Student: How does a binder hold on to a site made largely of small side chains and loop backbone, with charged residues around its edges? The target is a GNAT family acetyltransferase from Actinoplanes.

Target sequence: MIEARPALDPELAALVAAQQHELRSAAFTPDDDATYLVAIVDGRAVACAAWRPTLDPGIAELQRVYVRPAFRGRGIARQLIVWIEEETLAAGRSIIRLEAGPCSPAARALFQSSGYDQVDGAFVKRVVALVQ

The starting design, a 69-residue minibinder: SIEALVRRAIAEIKGAPSRERYRTKRSYFEVFSQIFASGEISEDTLEAILRKLQAAFEEGERESAARNS

Here is the predicted structure of the unmutated complex.
Amino acid sequence: MIEARPALDPELAALVAAQQHELRSAAFTPDDDATYLVAIVDGRAVACAAWRPTLDPGIAELQRVYVRPAFRGRGIARQLIVWIEEETLAAGRSIIRLEAGPCSPAARALFQSSGYDQVDGAFVKRVVALVQ
Amino acid sequence: SIEALVRRAIAEIKGAPSRERYRTKRSYFEVFSQIFASGEISEDTLEAILRKLQAAFEEGERESAARNS
């Protein structure tokens, strides 16, 4: 199950802290303009992702994709990505972009197999509505 | 101690003016996330602390709303 959470949700904050610890990245800074999502398995938030509008009205930025190690390999990150693609398209933003900074080969494979192209240090996808 | 810091955070969040309470909670979320990153507490302990801070925030909001009704 996927659901939205506020930026300072305790479960979300713990997931982001775990992500930052694993990647040795900067401390969490909540973005009040972002939409944060969690994936729930057996009543526990085990994955998160976020998106935010950019200054270009046609572009959304994808962020904070993380799945707890024990829950990887089950397609949870892909489900979050698809959910966000539907939300951003509904919000009038048909282009999704994320920074392609340090990422694992598995993360790169996930985005490439999800239809993202790597361009100038970013992954980019033009999302289109599916026709029946 | 970490327990004393948690009690202080709870009191400051509950007692904060409504306009400041979100920022106060955010600051303490950052503090405890750094304590987790230093290895002093586990992730489960971090989540438990943050849930207590969220409960304090919600109680403070209820008290502020009661005074303004």

Tutor: It has to cover shallow nonpolar patches while finding partners for polar groups. Here the binder's second helix meets the target's Leu8, the loop around Pro30 and an alanine-rich helix, while its third meets Pro10, Glu11, Ala14 and Arg68. Every structure and outcome we discuss is a model prediction, not an experimental result.

Student: Are the binder mutations aspartate 44 to asparagine and glutamate 47 to aspartate, together, expected to enhance or reduce affinity?

Tutor: They are expected to reduce it greatly, and no reliable complex emerges. Asp44 only grazes the target's Arg44, while Glu47 lies against its Ala14, near Glu11. Losing a charge or shortening a side chain could be responsible.

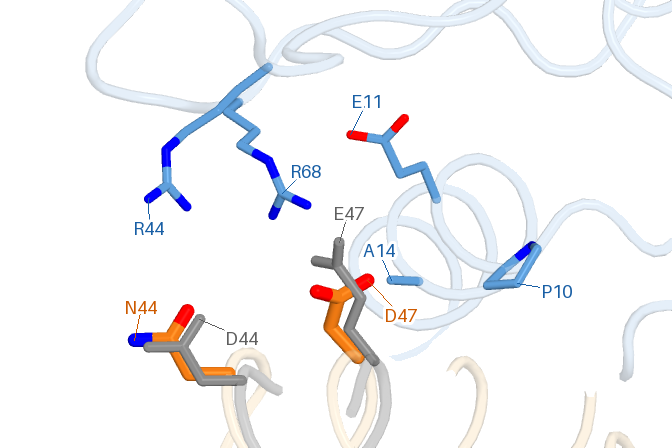
Glutamate 47 to aspartate and aspartate 44 to asparagine near the target's Glu11, Ala14 and Arg44, with old side chains gray, new ones orange and target residues blue. The close-ups each come from a single predicted structure, whose polar contacts are dashed; the text goes by what most predictions agree on, which may be fewer bonds.

Student: Tell me if glutamine 54 to tyrosine compromises binding.

Tutor: It doesn't; predicted binding is far stronger, making this the best design so far. Both residues touch the target's Pro10, but an aromatic face probably suits the proline ring better. The binder's Arg26 also gains a backbone hydrogen bond to the target's Thr29, which the binder's Glu30 now touches.

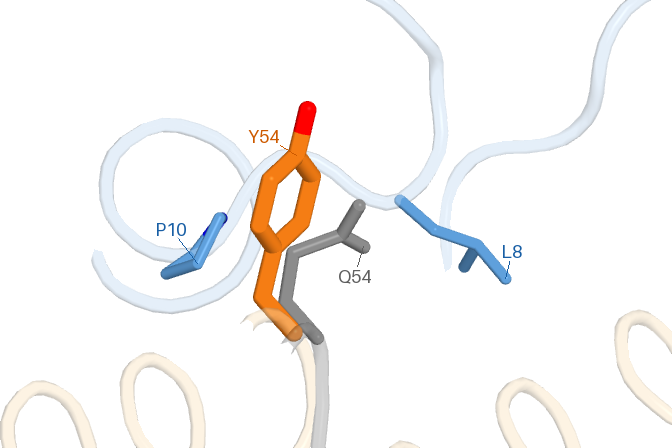
Glutamine 54 to tyrosine beside the target's Leu8 and Pro10.

Student: In the model, does arginine 26 to methionine tighten or loosen the complex?

Tutor: It loosens it severely, leaving no dependable pose. Arg26 hydrogen-bonds to the backbone of the target's Thr29 and Pro30. Methionine's side chain cannot donate such bonds, which likely explains the loss.

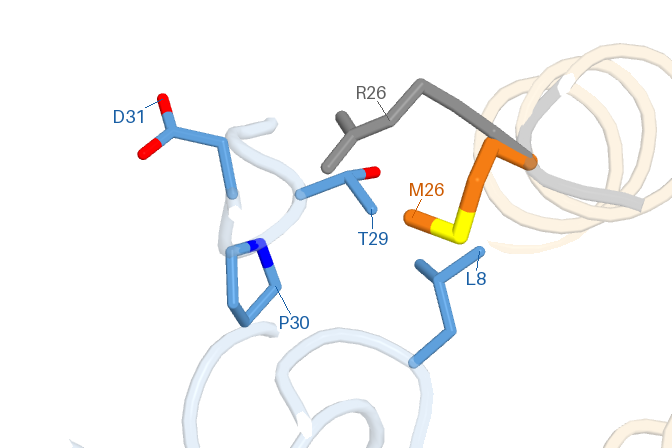
Arginine 26 to methionine, overlaid on the earlier design's pose, with the target's Leu8, Thr29, Pro30 and Asp31.

Student: Where does the phenylalanine 29 to tryptophan mutant land relative to the best design so far?

Tutor: Below it in predicted binding. Tryptophan keeps the contacts with the target's Leu8 and Ala13, reaches Phe28 and Pro30, and hydrogen-bonds to Leu8's backbone. But the binder's Arg26 and Glu30 lose the target's Thr29, so the larger ring may displace its neighbours.

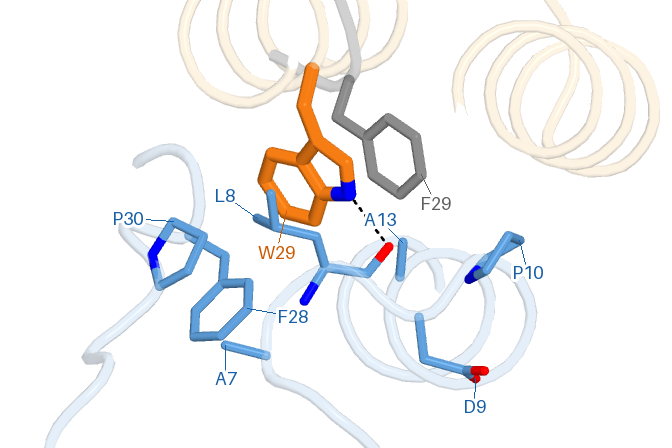
Phenylalanine 29 to tryptophan among the target's Leu8, Ala13, Phe28 and Pro30.

Student: Would tyrosine 22 to arginine strengthen the binder's grip?

Tutor: No, the predicted grip is far weaker, with no trustworthy placement. Tyr22 rests on the target's Leu8 and hydrogen-bonds to its Asp32. Arginine could pair with the acid, but probably cannot replace the ring's packing.

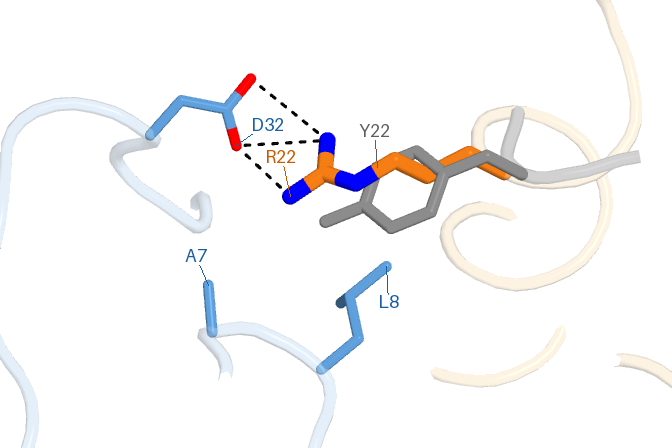
Tyrosine 22 to arginine near the target's Leu8 and Asp32.

Student: Does glutamine 34 to valine, with glutamate 47 to methionine, make it bind better?

Tutor: No, it is predicted to bind far worse, without settling into a pose. Gln34 touches the target's Ala27, and Glu47 its Glu11 and Ala14. Removing an acid beside another acid sounds helpful, but any benefit is invisible in this pair.

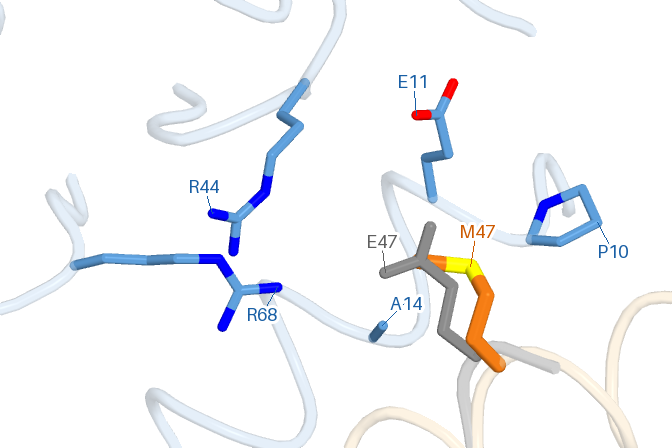
Glutamate 47 to methionine near the target's Glu11, Ala14 and Arg68.

Student: Is phenylalanine 36 to leucine expected to enhance or reduce affinity?

Tutor: It is expected to reduce it sharply, and the pose becomes uncertain. Phe36 spans the target's Ala17, Ala18 and His21. Such a shallow patch seems to need a broad ring, which leucine lacks.

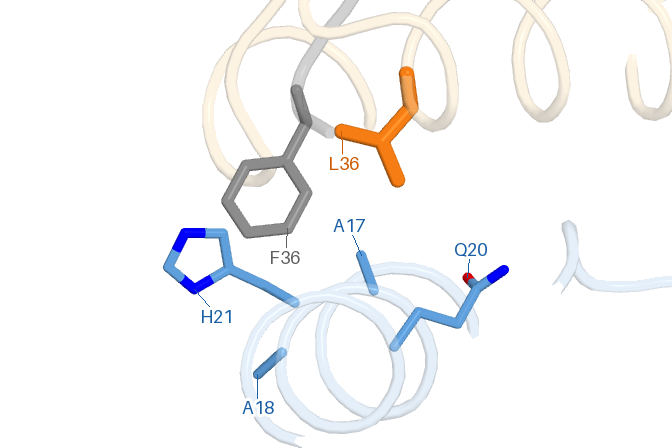
Phenylalanine 36 to leucine by the target's Ala17, Ala18 and His21.

Student: Tell me if leucine 46 to valine compromises binding.

Tutor: Yes, badly in the prediction, which finds no convincing complex. Leu46 only brushes the target's Ala14 and Ala17, so contacts don't explain this. Valine is less favorable in helices and might disturb the binder itself.

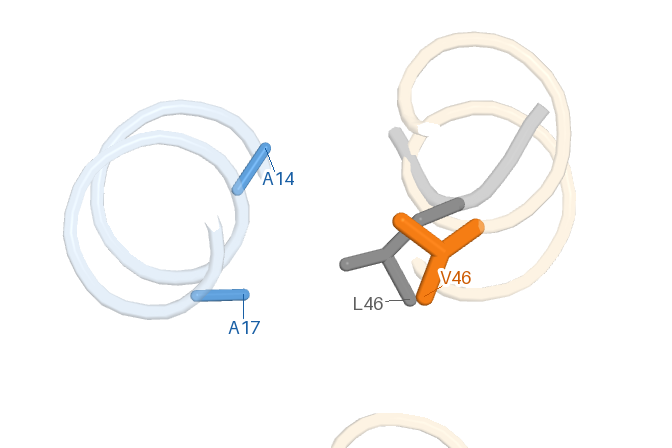
Leucine 46 to valine near the target's Ala14 and Ala17.

Student: Do phenylalanine 29 to aspartate and phenylalanine 36 to methionine tighten or loosen the modelled complex?

Tutor: They loosen it greatly, and no clear arrangement remains. The mutant gives up one ring on the target's Leu8 and Ala13 and another on Ala17, Ala18 and His21. Aspartate suits a nonpolar patch poorly, though either mutation could be to blame.

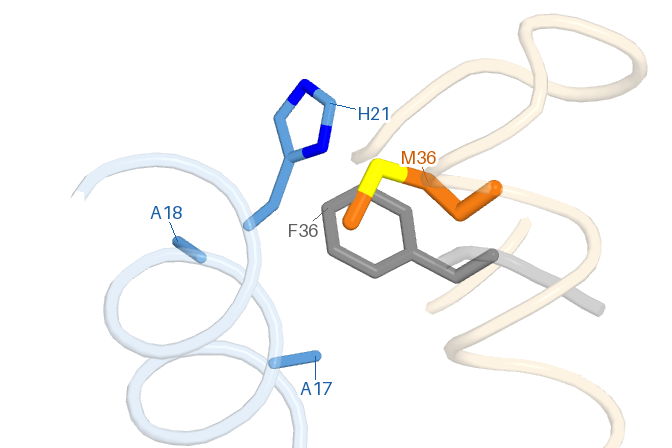
Phenylalanine 36 to methionine by the target's Ala17, Ala18 and His21.

Student: Where does a mutant with glutamate 30 to serine and glutamate 43 to aspartate land?

Tutor: Far below the best design so far, with no firm predicted pose. Glu30 touches the target's Thr29, and Glu43 forms a salt bridge with its Arg68. The shorter replacements may not reach, but their effects can't be separated.

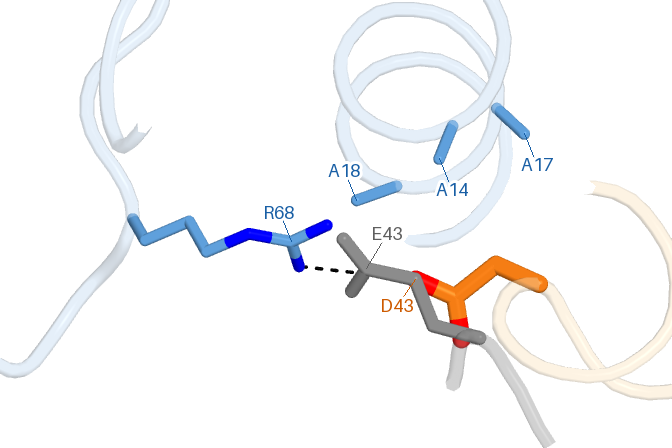
Glutamate 43 to aspartate near the target's Ala14, Ala18 and Arg68.

Student: Would lysine 25 to leucine, plus valine 31 to isoleucine, strengthen the grip?

Tutor: No, the predicted grip weakens. Leucine still touches the target's Leu8 but loses lysine's hydrogen bond to its backbone, and the binder's Arg26 and Glu30 let go of the target's Thr29. Binder position 31 has no lasting target contact either way, though it could act indirectly.

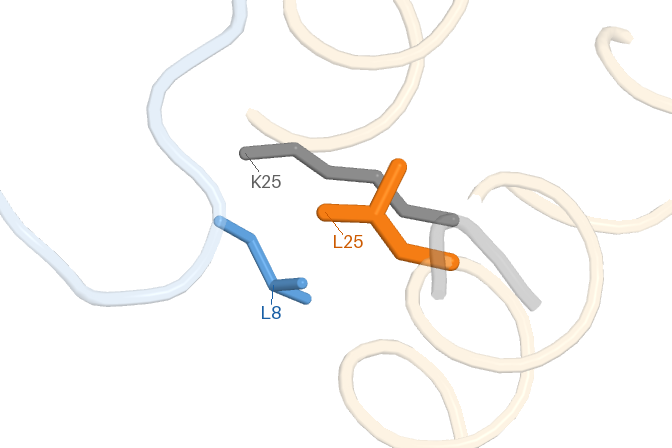
Lysine 25 to leucine beside the target's Leu8.

Student: Does leucine 50 to tyrosine make it bind better?

Tutor: Yes, predicted binding goes up, and this becomes the best design so far. Leucine touches the target's Pro10 and Ala13; tyrosine adds Ala14. The wider coverage apparently outweighs the binder's Arg51 coming near the target's like-charged Arg44.

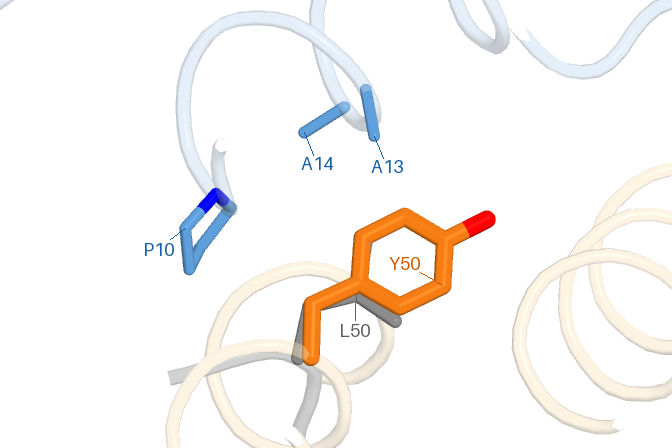
Leucine 50 to tyrosine against the target's Pro10, Ala13 and Ala14.

Student: Are phenylalanine 29 to tyrosine and serine 33 to alanine expected to enhance or reduce affinity?

Tutor: They are expected to enhance it, and both carry forward. Tyr29 keeps the target's Leu8 and Ala13 and hydrogen-bonds to Leu8's backbone, as tryptophan does, but without costing the binder its hold on the target's Thr29. Ala33 gives up serine's faint contacts and may steady the helix. The binder's Arg51 also leaves the target's Arg44. Neither mutation can take sole credit.

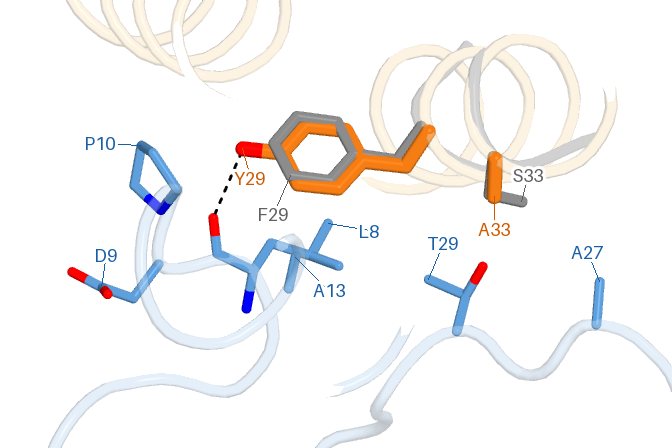
Phenylalanine 29 to tyrosine and serine 33 to alanine near the target's Leu8, Ala13, Ala27 and Thr29.

Student: Tell me if tyrosine 22 to arginine, now with glutamine 34 to glutamate, compromises binding.

Tutor: Yes, predicted binding is heavily compromised. Arg22 forms a salt bridge with the target's Asp32 but loses Leu8, and the binder's Arg26 loses both backbone hydrogen bonds. Glu34 drops a marginal contact with the target's Ala27. Since Arg22 also fares poorly alone, it is the likelier cause.

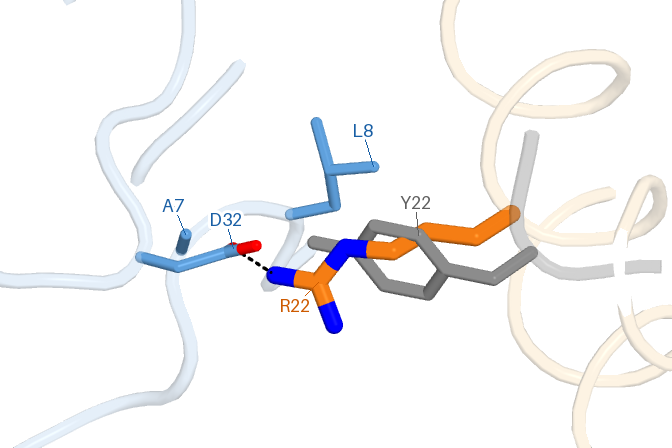
Tyrosine 22 to arginine with the target's Ala7, Leu8 and Asp32.

Student: Does alanine 37 to tyrosine tighten or loosen the modelled complex?

Tutor: It loosens it. Alanine scarcely meets the target's His21, whereas tyrosine contacts Ala17, Gln20, His21 and Phe28. Yet the binder's Arg26 trades the target's Thr29 and Asp31 for a salt bridge with Asp32, suggesting that the added bulk shifts the fit at the loop.

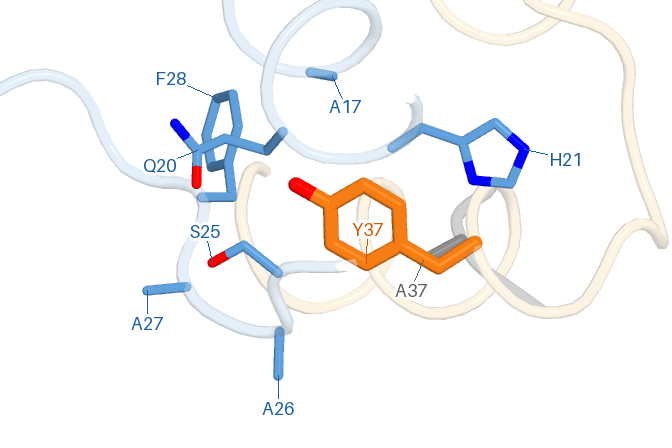
Alanine 37 to tyrosine among the target's Ala17, Gln20, His21 and Phe28.

Student: Where does lysine 25 to glutamate, with arginine 26 to glutamine, land?

Tutor: Below the best design so far in predicted binding. Glu25 still touches the target's Leu8, but Gln26 merely rests on Pro30, without arginine's backbone bonds. The binder's Tyr22 also loses its bond to the target's Asp32. Together the mutations remove positive charge near an acidic loop, which may contribute.

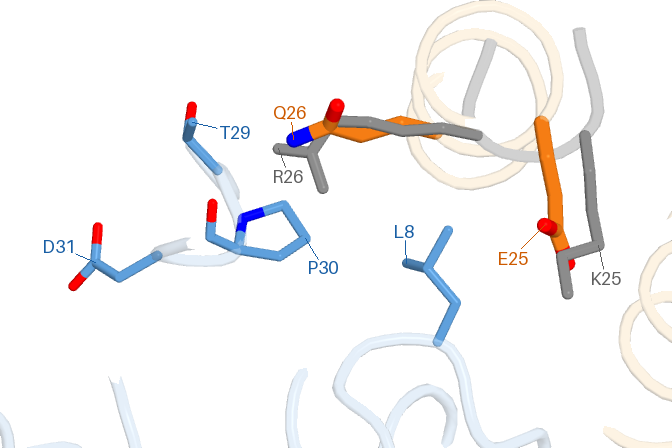
Arginine 26 to glutamine and lysine 25 to glutamate near the target's Leu8, Thr29, Pro30 and Asp31.

Student: Would arginine 19 to glutamate strengthen the grip?

Tutor: No, predicted binding stays roughly where it is, so Arg19 remains. Neither side chain keeps contact with the target, which presumably makes the charge reversal harmless.

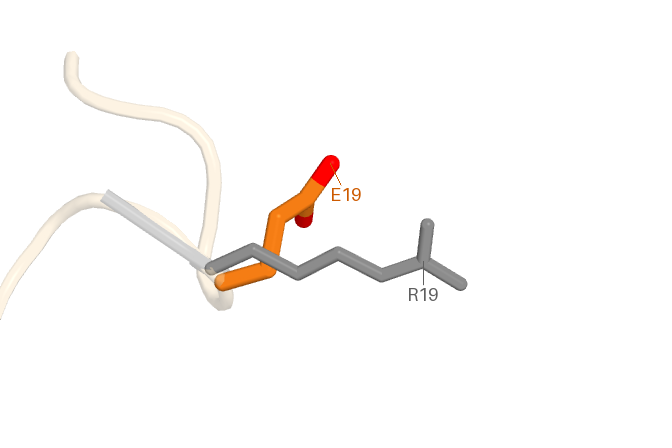
Arginine 19 to glutamate, with no target residue close enough to be drawn.

Student: Does glutamate 47 to tyrosine make it bind better?

Tutor: No, it is predicted to bind far worse, with no credible pose. In this design Glu47 touches the target's Glu11 and Ala14 and forms a salt bridge with Arg68. All three mutants replacing it fare badly, suggesting that both its charge and its reach matter, though only this one isolates the position.

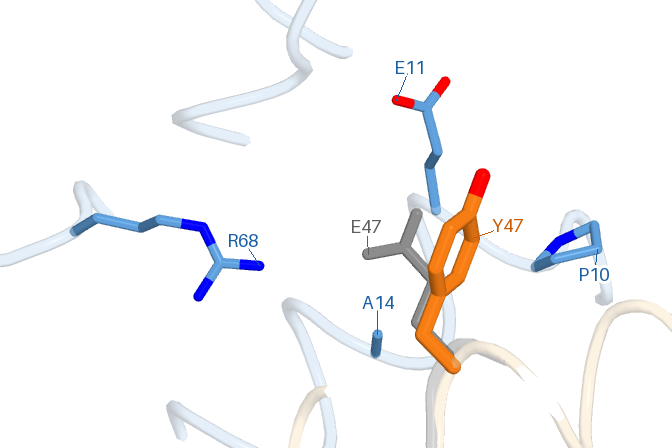
Glutamate 47 to tyrosine near the target's Glu11, Ala14 and Arg68.

Student: Which design is best overall?

Tutor: The one combining glutamine 54 to tyrosine, leucine 50 to tyrosine, phenylalanine 29 to tyrosine and serine 33 to alanine. It is predicted to bind far better than the start, with a confidently modelled interface.

Its sequence: SIEALVRRAIAEIKGAPSRERYRTKRSYYEVFAQIFASGEISEDTLEAIYRKLYAAFEEGERESAARNS

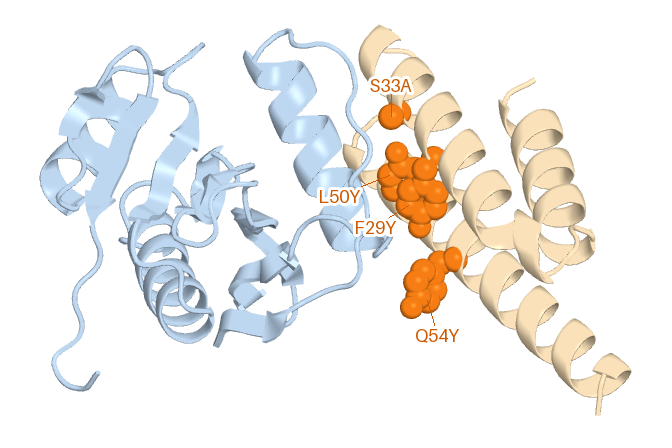
The whole final complex, with the target pale blue, the binder pale orange and side chains that differ from the start as orange spheres.

Student: So what does this target want from a binder?

Tutor: The predictions favor aromatic rings over its shallow patches: the binder's Tyr50 and Tyr54 on Pro10, Tyr22 and Tyr29 on Leu8, and Phe36 across Ala17, Ala18 and His21. They also favor long polar side chains, with the binder's Arg26 bonding to the backbone of the target's Thr29 and Pro30, and its Glu43 and Glu47 reaching the target's Arg68. Lys25 and Leu46 on the binder seem worth keeping too.

They disfavor giving up the binder's rings at 22 or 36, replacing Arg26 or Glu47, and adding bulk such as tryptophan at 29 or tyrosine at 37. Extra contacts and salt bridges do not appear to pay when they loosen the hold on the target's Thr29 loop.